A site that mixes nonpolar side chains, charged groups and strand backbones poses a threefold chemical problem: a partner must cover the first, complement the second and hydrogen-bond to the third, all in one pose. Here the target is tagatose 1,6-diphosphate aldolase from Lactobacillales, and the partner is a 66-residue minibinder. All structures and outcomes are computed estimates of the interface, untested by experiment.

Target sequence: MALTEQKRARLEKLSDENGIISALAFDQRGALKRLMAQYQTEEPTVAQMEKLKVLVADELTKYASSMLLDPEYGLPATKALDPNAGLLLAYEKTGYDTTSTKRLPDCLDVWSAKRIKEQGADAVKFLLYYDVDSADELNQQKQAYIERIGSECVAEDIPFFLEILAYDEKSLTQVLLNTLK

Starting binder: RDIIRRIIRDILRRLREGGDNVVVVVDDDDDDGAIIRIMTARWPRDSDDDVDVIVIVRSASDDDDD

Predicted starting complex, target first:
């Protein structure tokens, strides 16, 4: 199939003048909260996290081709991007079930590729933990999940950025077993 | 490297058998769990071929749990 004008425009918006995408990735949620908690006595508020993302967007996106933000704390920051910078929005929930090694994919409950596009994003981003040596059924489940997200992005004519994090499920299992002893 | 190639094979086989046009980027930078990082990718800008998904593969760390 041919690349549409709208999808090409989104890819160009995400790219620099040389056609390279170098996105400032700042879609952390819990990790950012934990970092900020080291510098204050009270739990970081939603407003504090939003303000920090706004400041980073305002100061740094002139040096990048695009910025990756999250819908939970990053929506105000989308208004502060350099005019030439594209926007990616993360679709995954963060965190995983620490009682399991599966690290299953899970989308934000009230979001969709359509809603991400309506926010003015030029791309949908999703984060997937994957181990090729995991059970076939688990890997099939992860693959099918990604295919569903891909279908949403095709329907919206929006680029899909799949970030795959390689991990070792067997090594994680052994660490958990050793800790319990 | 072999783990990344195997991931690419599993995921790309499924996507390409469905007719998807896929671009793959391997990120081998040592970000060491930085809160702000650079995500780098390329796409075939000089082609009229559609791009359904851009895949970026990197190693997980404890800092990536969010």
């Amino acid at each position: 199939m041919a690349l549409t004008e709208q999808k090409r425009a989104r890819l160009e918006k995400l790219s620099d003048e040389n056609g390279i995408i170098s996105a400032l990735a700042f879609d952390q949620r819990g990790a950012l909260k934990r970092l900020m908690a080291q510098y204050q006595t009270e739990e970081p508020t939603v407003a504090q996290m939003e303000k920090l993302k706004v400041l980073v967007a305002d100061e740094l996106t002139k040096y990048a081709s695009s910025m990756l933000l999250d819908p939970e704390y990053g929506l105000p920051a989308t208004k502060a991007l350099d005019p030439n910078a594209g926007l990616l929005l993360a679709y995954e929930k963060t965190g995983y079930d620490t009682t399991s090694t599966k690290r299953l994919p899970d989308c934000l409950d009230v979001w969709s590729a359509k809603r991400i596009k309506e926010q003015g994003a030029d791309a949908v981003k999703f984060l997937l933990y994957y181990d090729v040596d995991s059970a076939d059924e688990l890997n099939q489940q992860k693959q099918a999940y990604i295919e569903r997200i891909g279908s949403e992005c095709v329907a919206e004519d929006i680029p899909f950025f799949l970030e795959i994090l390689a991990y070792d499920e067997k090594s994680l299992t052994q660490v958990l077993l050793n800790t319990l002893k | 490297r072999d783990i990344i190639r195997r991931i690419i094979r599993d995921i790309l086989r499924r996507l390409r058998e469905g007719g998807d046009n896929v671009v793959v980027v391997v990120d081998d930078d040592d970000d060491d769990g930085a809160i702000i990082r650079i995500m780098t990718a390329r796409w075939p800008r000089d082609s009229d071929d559609d791009v359904d998904v851009i895949v970026i593969v990197r190693s997980a760390s404890d800092d990536d749990d969010d």

Each variant makes replacements in the template, the best binder so far.

## Variant 1: D48G+V55I

Assuming the binder acquires D48G+V55I, the complex is predicted to be about as stable as before, so the template stands. Glycine gives up a loop salt bridge to target R8 but keeps the backbone hydrogen bond to target L3. In the strand, isoleucine covers target L162 and I164 as valine does.

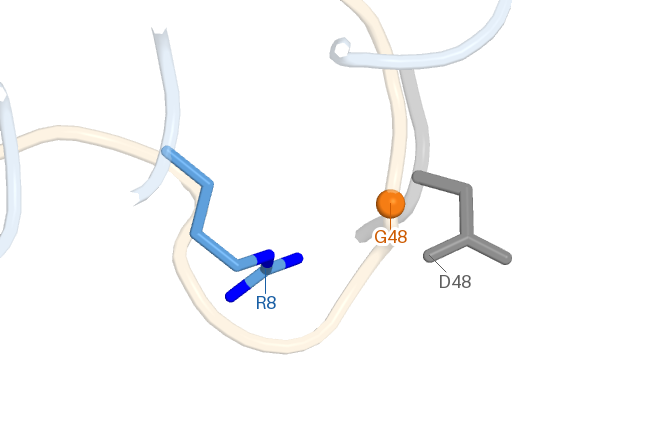
D48G beside target R8, with the old side chain gray, the new orange and target residues blue. Here and below, any dashes link polar atoms that lie close in one sampled model; some don't hold up in repeat predictions, and the text doesn't count them.

## Variant 2: I7V+G18R+V55M+D66N

For I7V+G18R+V55M+D66N, the predicted verdict is favorable, and this becomes the template. Arginine at helix position 18 reaches where glycine cannot, hydrogen-bonding to target S151 and the backbone of target E147. Binder M55 preserves the strand packing, while binder V7 and N66 retain only target Y130 and T94, respectively. The arginine plausibly drives the gain, but its effect is not isolated.

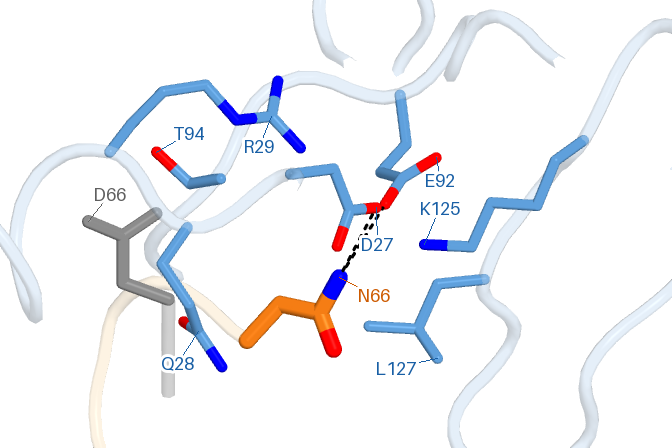
D66N among target D27, Q28, R29 and T94.

## Variant 3: I35L

In this binder, I35L leaves predicted binding essentially unaltered and is not retained. Both isomers lie against target F26, L32 and L35, suggesting that this loop position tolerates either branching pattern.

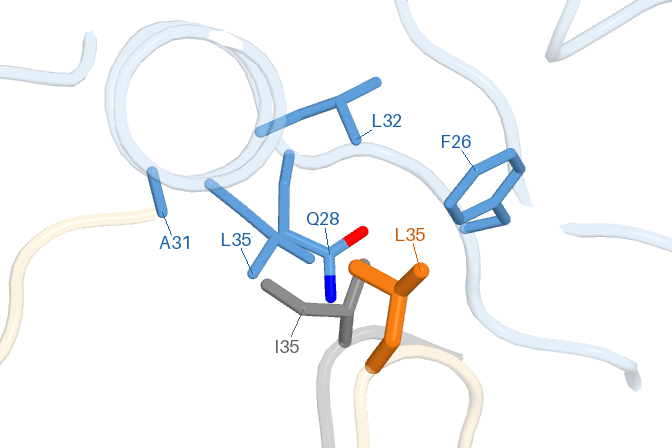
I35L beside target F26, L32 and L35.

## Variant 4: V51H+A60V

Should V51H+A60V be adopted, the target is expected to be held far more weakly, so both loop replacements are dropped. Histidine touches target L11, but the backbone hydrogen bond to target K7 disappears. Valine keeps target L165 and A166 while losing Y167. Either larger side chain may displace its loop, though these modest changes hardly explain so large a decline.

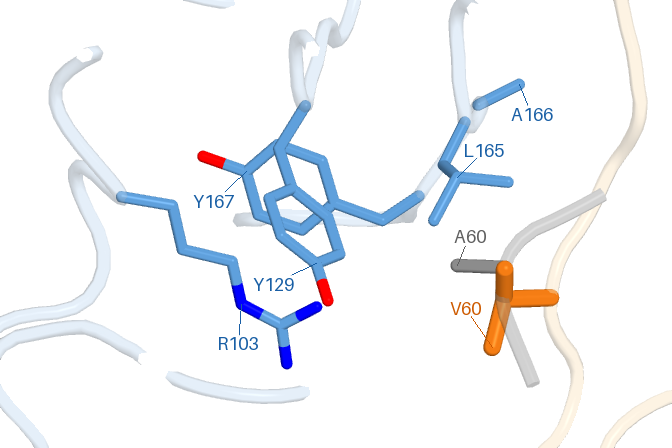
A60V near target Y129, L165, A166 and Y167.

## Variant 5: D10W+I35Y+R37N+D62M

Carrying D10W+I35Y+R37N+D62M, the binder forms a far weaker modelled interaction than the template, which stays. Tryptophan forfeits the helix's hydrogen bond to target Y130, tyrosine leaves target F26, A31 and L32, and asparagine loses the strand's salt bridge to target E163. Methionine's new contact with target V175 apparently cannot compensate, although no single loss can be blamed.

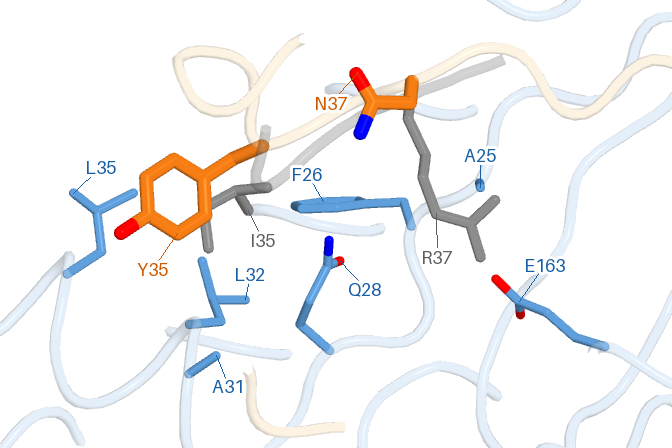
I35Y+R37N with target A25, F26, L35 and E163.

## Variant 6: I54M

If the binder acquires I54M, the computed complex is about as stable as before, and the template is unchanged. Methionine, also nonpolar, still rests on target F161, and its backbone still pairs with target F160 and L162.

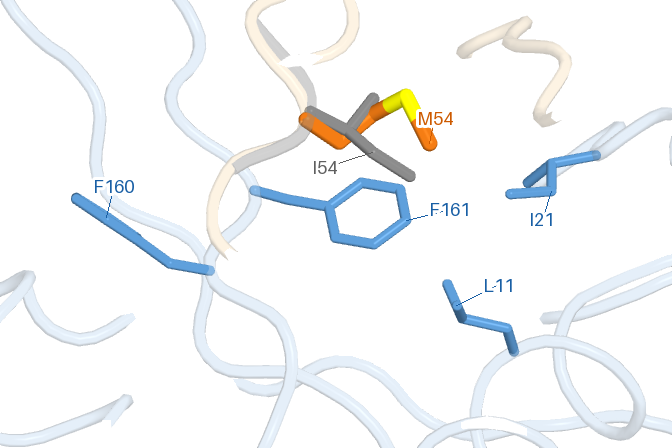
I54M among target L11, I21, F160 and F161.

## Variant 7: V7L+D20V+M55V+N66D

The predicted verdict on V7L+D20V+M55V+N66D is unfavorable, and the set is discarded. Restored binder D66 forms a salt bridge with target R34, binder V55 packs as methionine does, and binder V20 finds no lasting partner. In the helix, however, binder positions 7 and 10 both lose target Y130, which may outweigh the new ion pair.

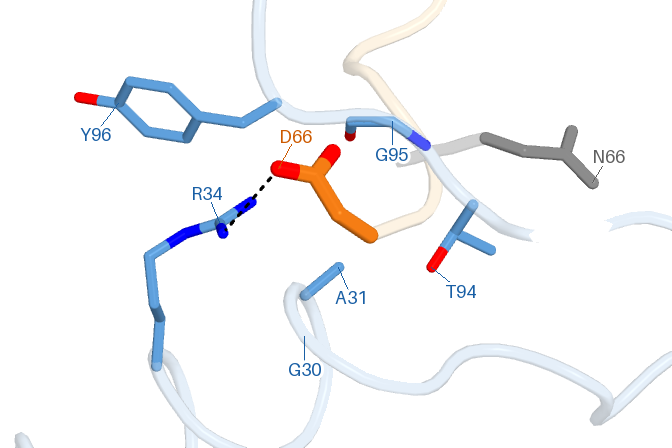
N66D near target G30, A31 and R34, with the old binder laid onto the new pose.

## Variant 8: W43F+D50L

In this binder, W43F+D50L reduces predicted binding and is not kept. Phenylalanine lacks tryptophan's ring NH and breadth, losing the hydrogen bond to target S15 and contact with target L11 and E12. Leucine loses aspartate's salt bridge to target K7 and backbone bond to target M1. Nonpolar contact alone seems insufficient for this loop.

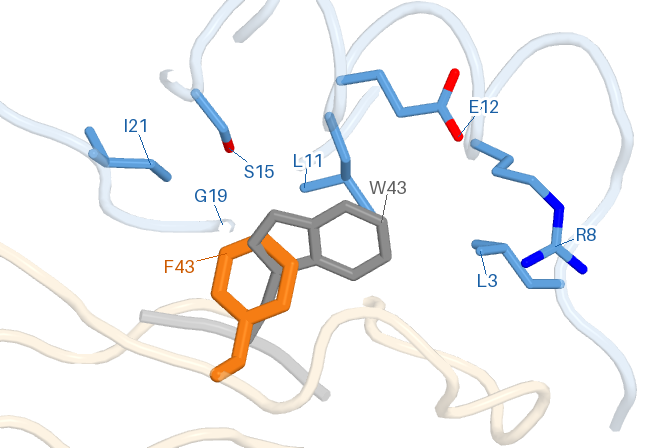
W43F beside target L11, E12, S15 and I21.

## Variant 9: I54T

Should I54T be adopted, the predicted hold on the target is far weaker, so isoleucine stays. Strand pairing and contact with target F161 persist, but farther away binder R14 loses its salt bridge to target E147, and binder D10 its packing against target Y130. Since methionine is tolerated, threonine's smaller, polar side chain probably suits these nonpolar surroundings poorly.

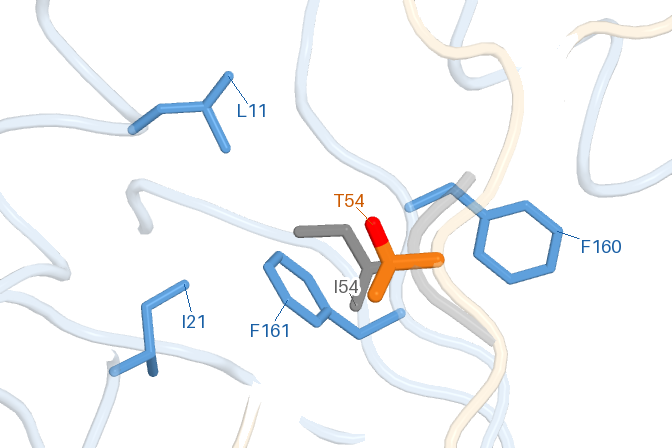
I54T among target L11, I21, F160 and F161.

## Variant 10: R14F+T40V

Carrying R14F+T40V, the binder forms a stronger predicted interaction and becomes the template. Phenylalanine surrenders arginine's hydrogen bond to target Q143 and salt bridge to target E147, yet lies against both, perhaps covering their methylene groups. Strand position 40 only grazes target I20 and I21 before and after. The contacts do not settle which replacement helps.

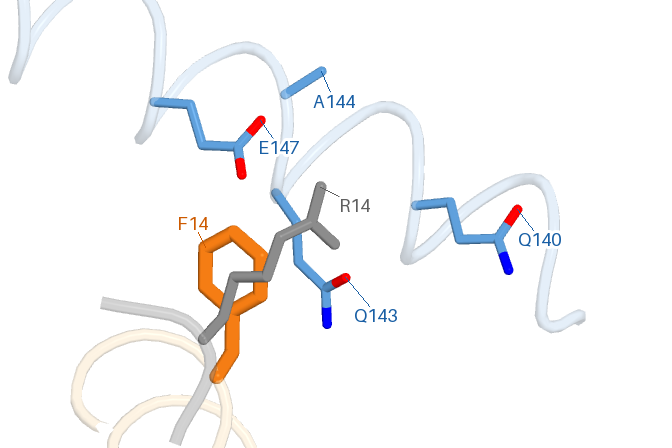
R14F facing target Q140, Q143, A144 and E147.

## Variant 11: D20F

Assuming the binder acquires D20F, the complex is predicted to be more stable, and the replacement joins the template. Aspartate has no persistent partner in this loop, whereas phenylalanine spreads over target E147, G150, S151 and V154. Target G150 has no side chain, which probably leaves room for a flat ring on the helix. Binder F14 and L15 also gain contact with target I146.

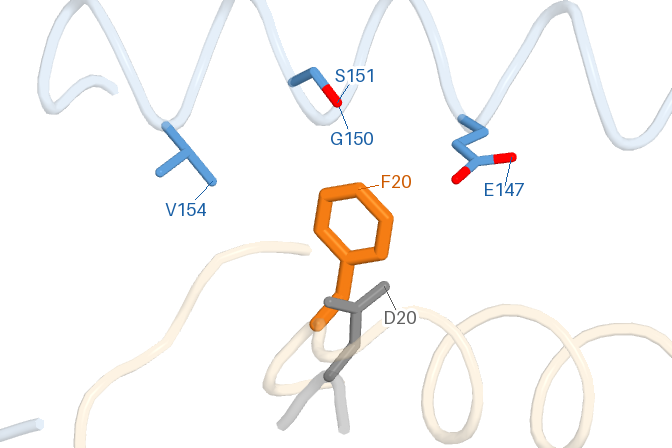
D20F beside target E147, G150, S151 and V154.

## Variant 12: R6E+I35R+R45Y+N66S

For R6E+I35R+R45Y+N66S, the computed verdict is neutral, and the template stands. Binder positions 6 and 45 lose salt bridges to target D133 and E12, respectively, and binder R35 abandons target F26, A31 and L32. Serine adds backbone hydrogen bonds to target R29 and A31, and binder R1 now pairs with target D133, so gains may offset losses.

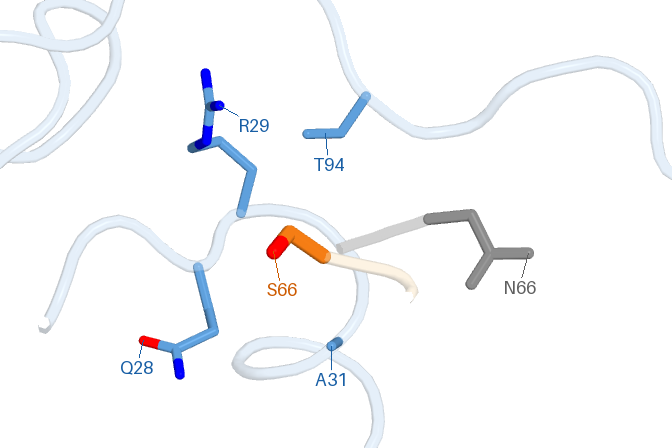
N66S near target Q28, R29, A31 and T94, with the old binder laid onto the new pose.

## Variant 13: D48W+D52M+V57Y+D65N

In this binder, D48W+D52M+V57Y+D65N sharply reduces predicted binding and is rejected. Tryptophan and methionine exchange loop salt bridges to target R8 and K7 for nonpolar contacts, while binder positions 57 and 65 remain at the fringe of the interface. Removing both acids from this basic patch is a plausible but unisolated cause.

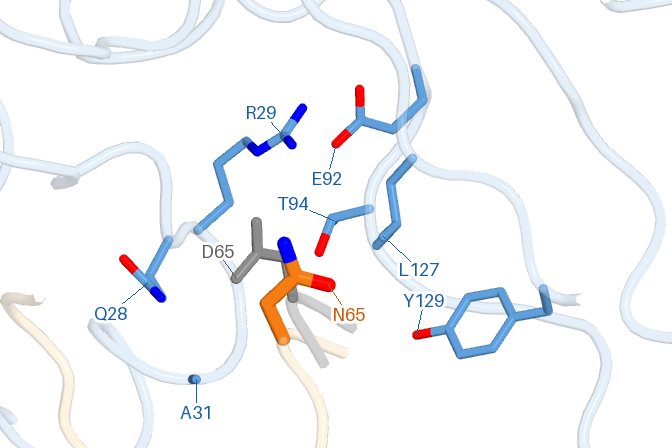
D65N near target Q28, R29, A31 and L127.

## Variant 14: R42K+R45K

Should R42K+R45K be adopted, the target is expected to be held about equally tightly, so the loop arginines stay. Binder K42 still touches target I20. Binder K45 loses the salt bridge to target E12 but keeps hydrogen bonds to target R8 and E17, suggesting that this ion pair is dispensable.

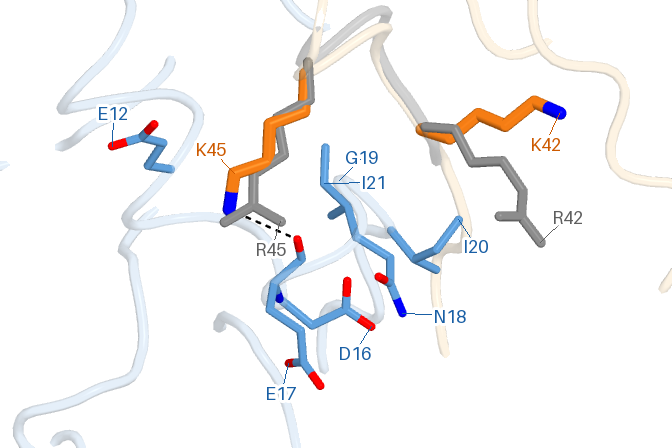
R42K+R45K with target E12, E17, G19 and I20.

## Variant 15: D10E

Carrying D10E, the binder roughly matches the template in predicted strength, and aspartate is retained. The longer acid makes the same hydrogen bond from the helix to target Y130 and the same packing against target Y130 and V132.

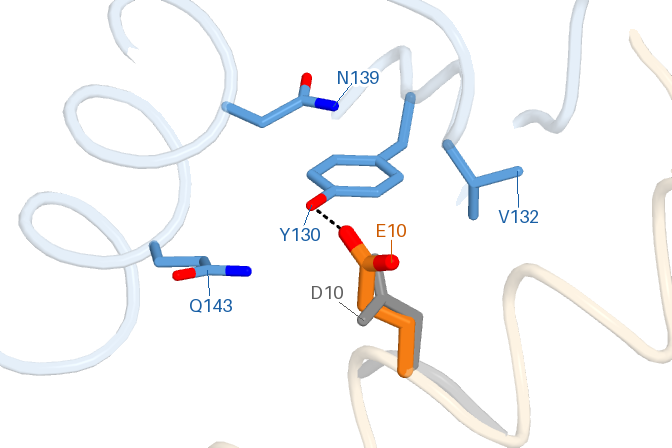
D10E beside target Y130, V132, N139 and Q143.

## What the site asks of a binder

The best design is variant 11, which carries I7V+R14F+G18R+D20F+T40V+V55M+D66N. Its interface is confidently modelled, and it is predicted to bind far better than the starting binder.

Final sequence: RDIIRRVIRDILRFLRERGFNVVVVVDDDDDDGAIIRIMVARWPRDSDDDVDVIMIVRSASDDDDN

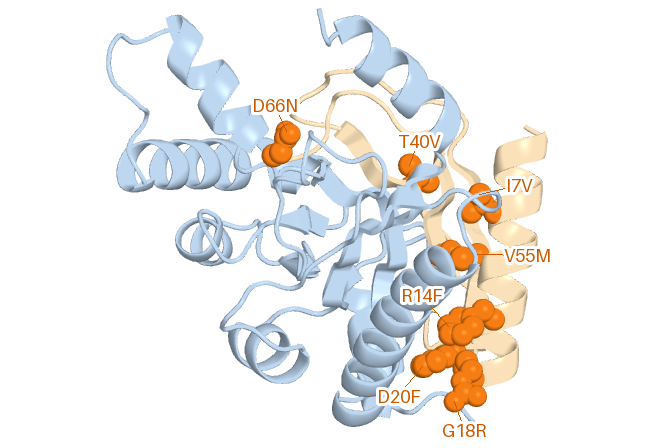
The final complex, with the target pale blue, the binder pale orange and side chains that differ from the start as orange spheres.

The predictions favor binder strands at positions 37–41 and 54–58 that pair with the target backbone, with binder R37 and R58 meeting target E163. Nonpolar side chains suit binder positions 54 (isoleucine or methionine) and 55. Against the target helix spanning Q143 to V154, binder F20 is the one gain shown in isolation; binder F14 and R18 help only as far as their combined variants show.

Elsewhere, the predictions favor an acid at binder position 10 for target Y130, tryptophan at 43 for target S15, and acids at 48, 50 and 52 for target K7 and R8, although the acid at 48 can apparently be spared. Isoleucine or leucine at binder position 35 covers the patch around target F26. The clearest thing to avoid is threonine at binder position 54. Combined variants also caution against stripping several acids from the loop, removing binder R37, or enlarging binder positions 51 and 60 together.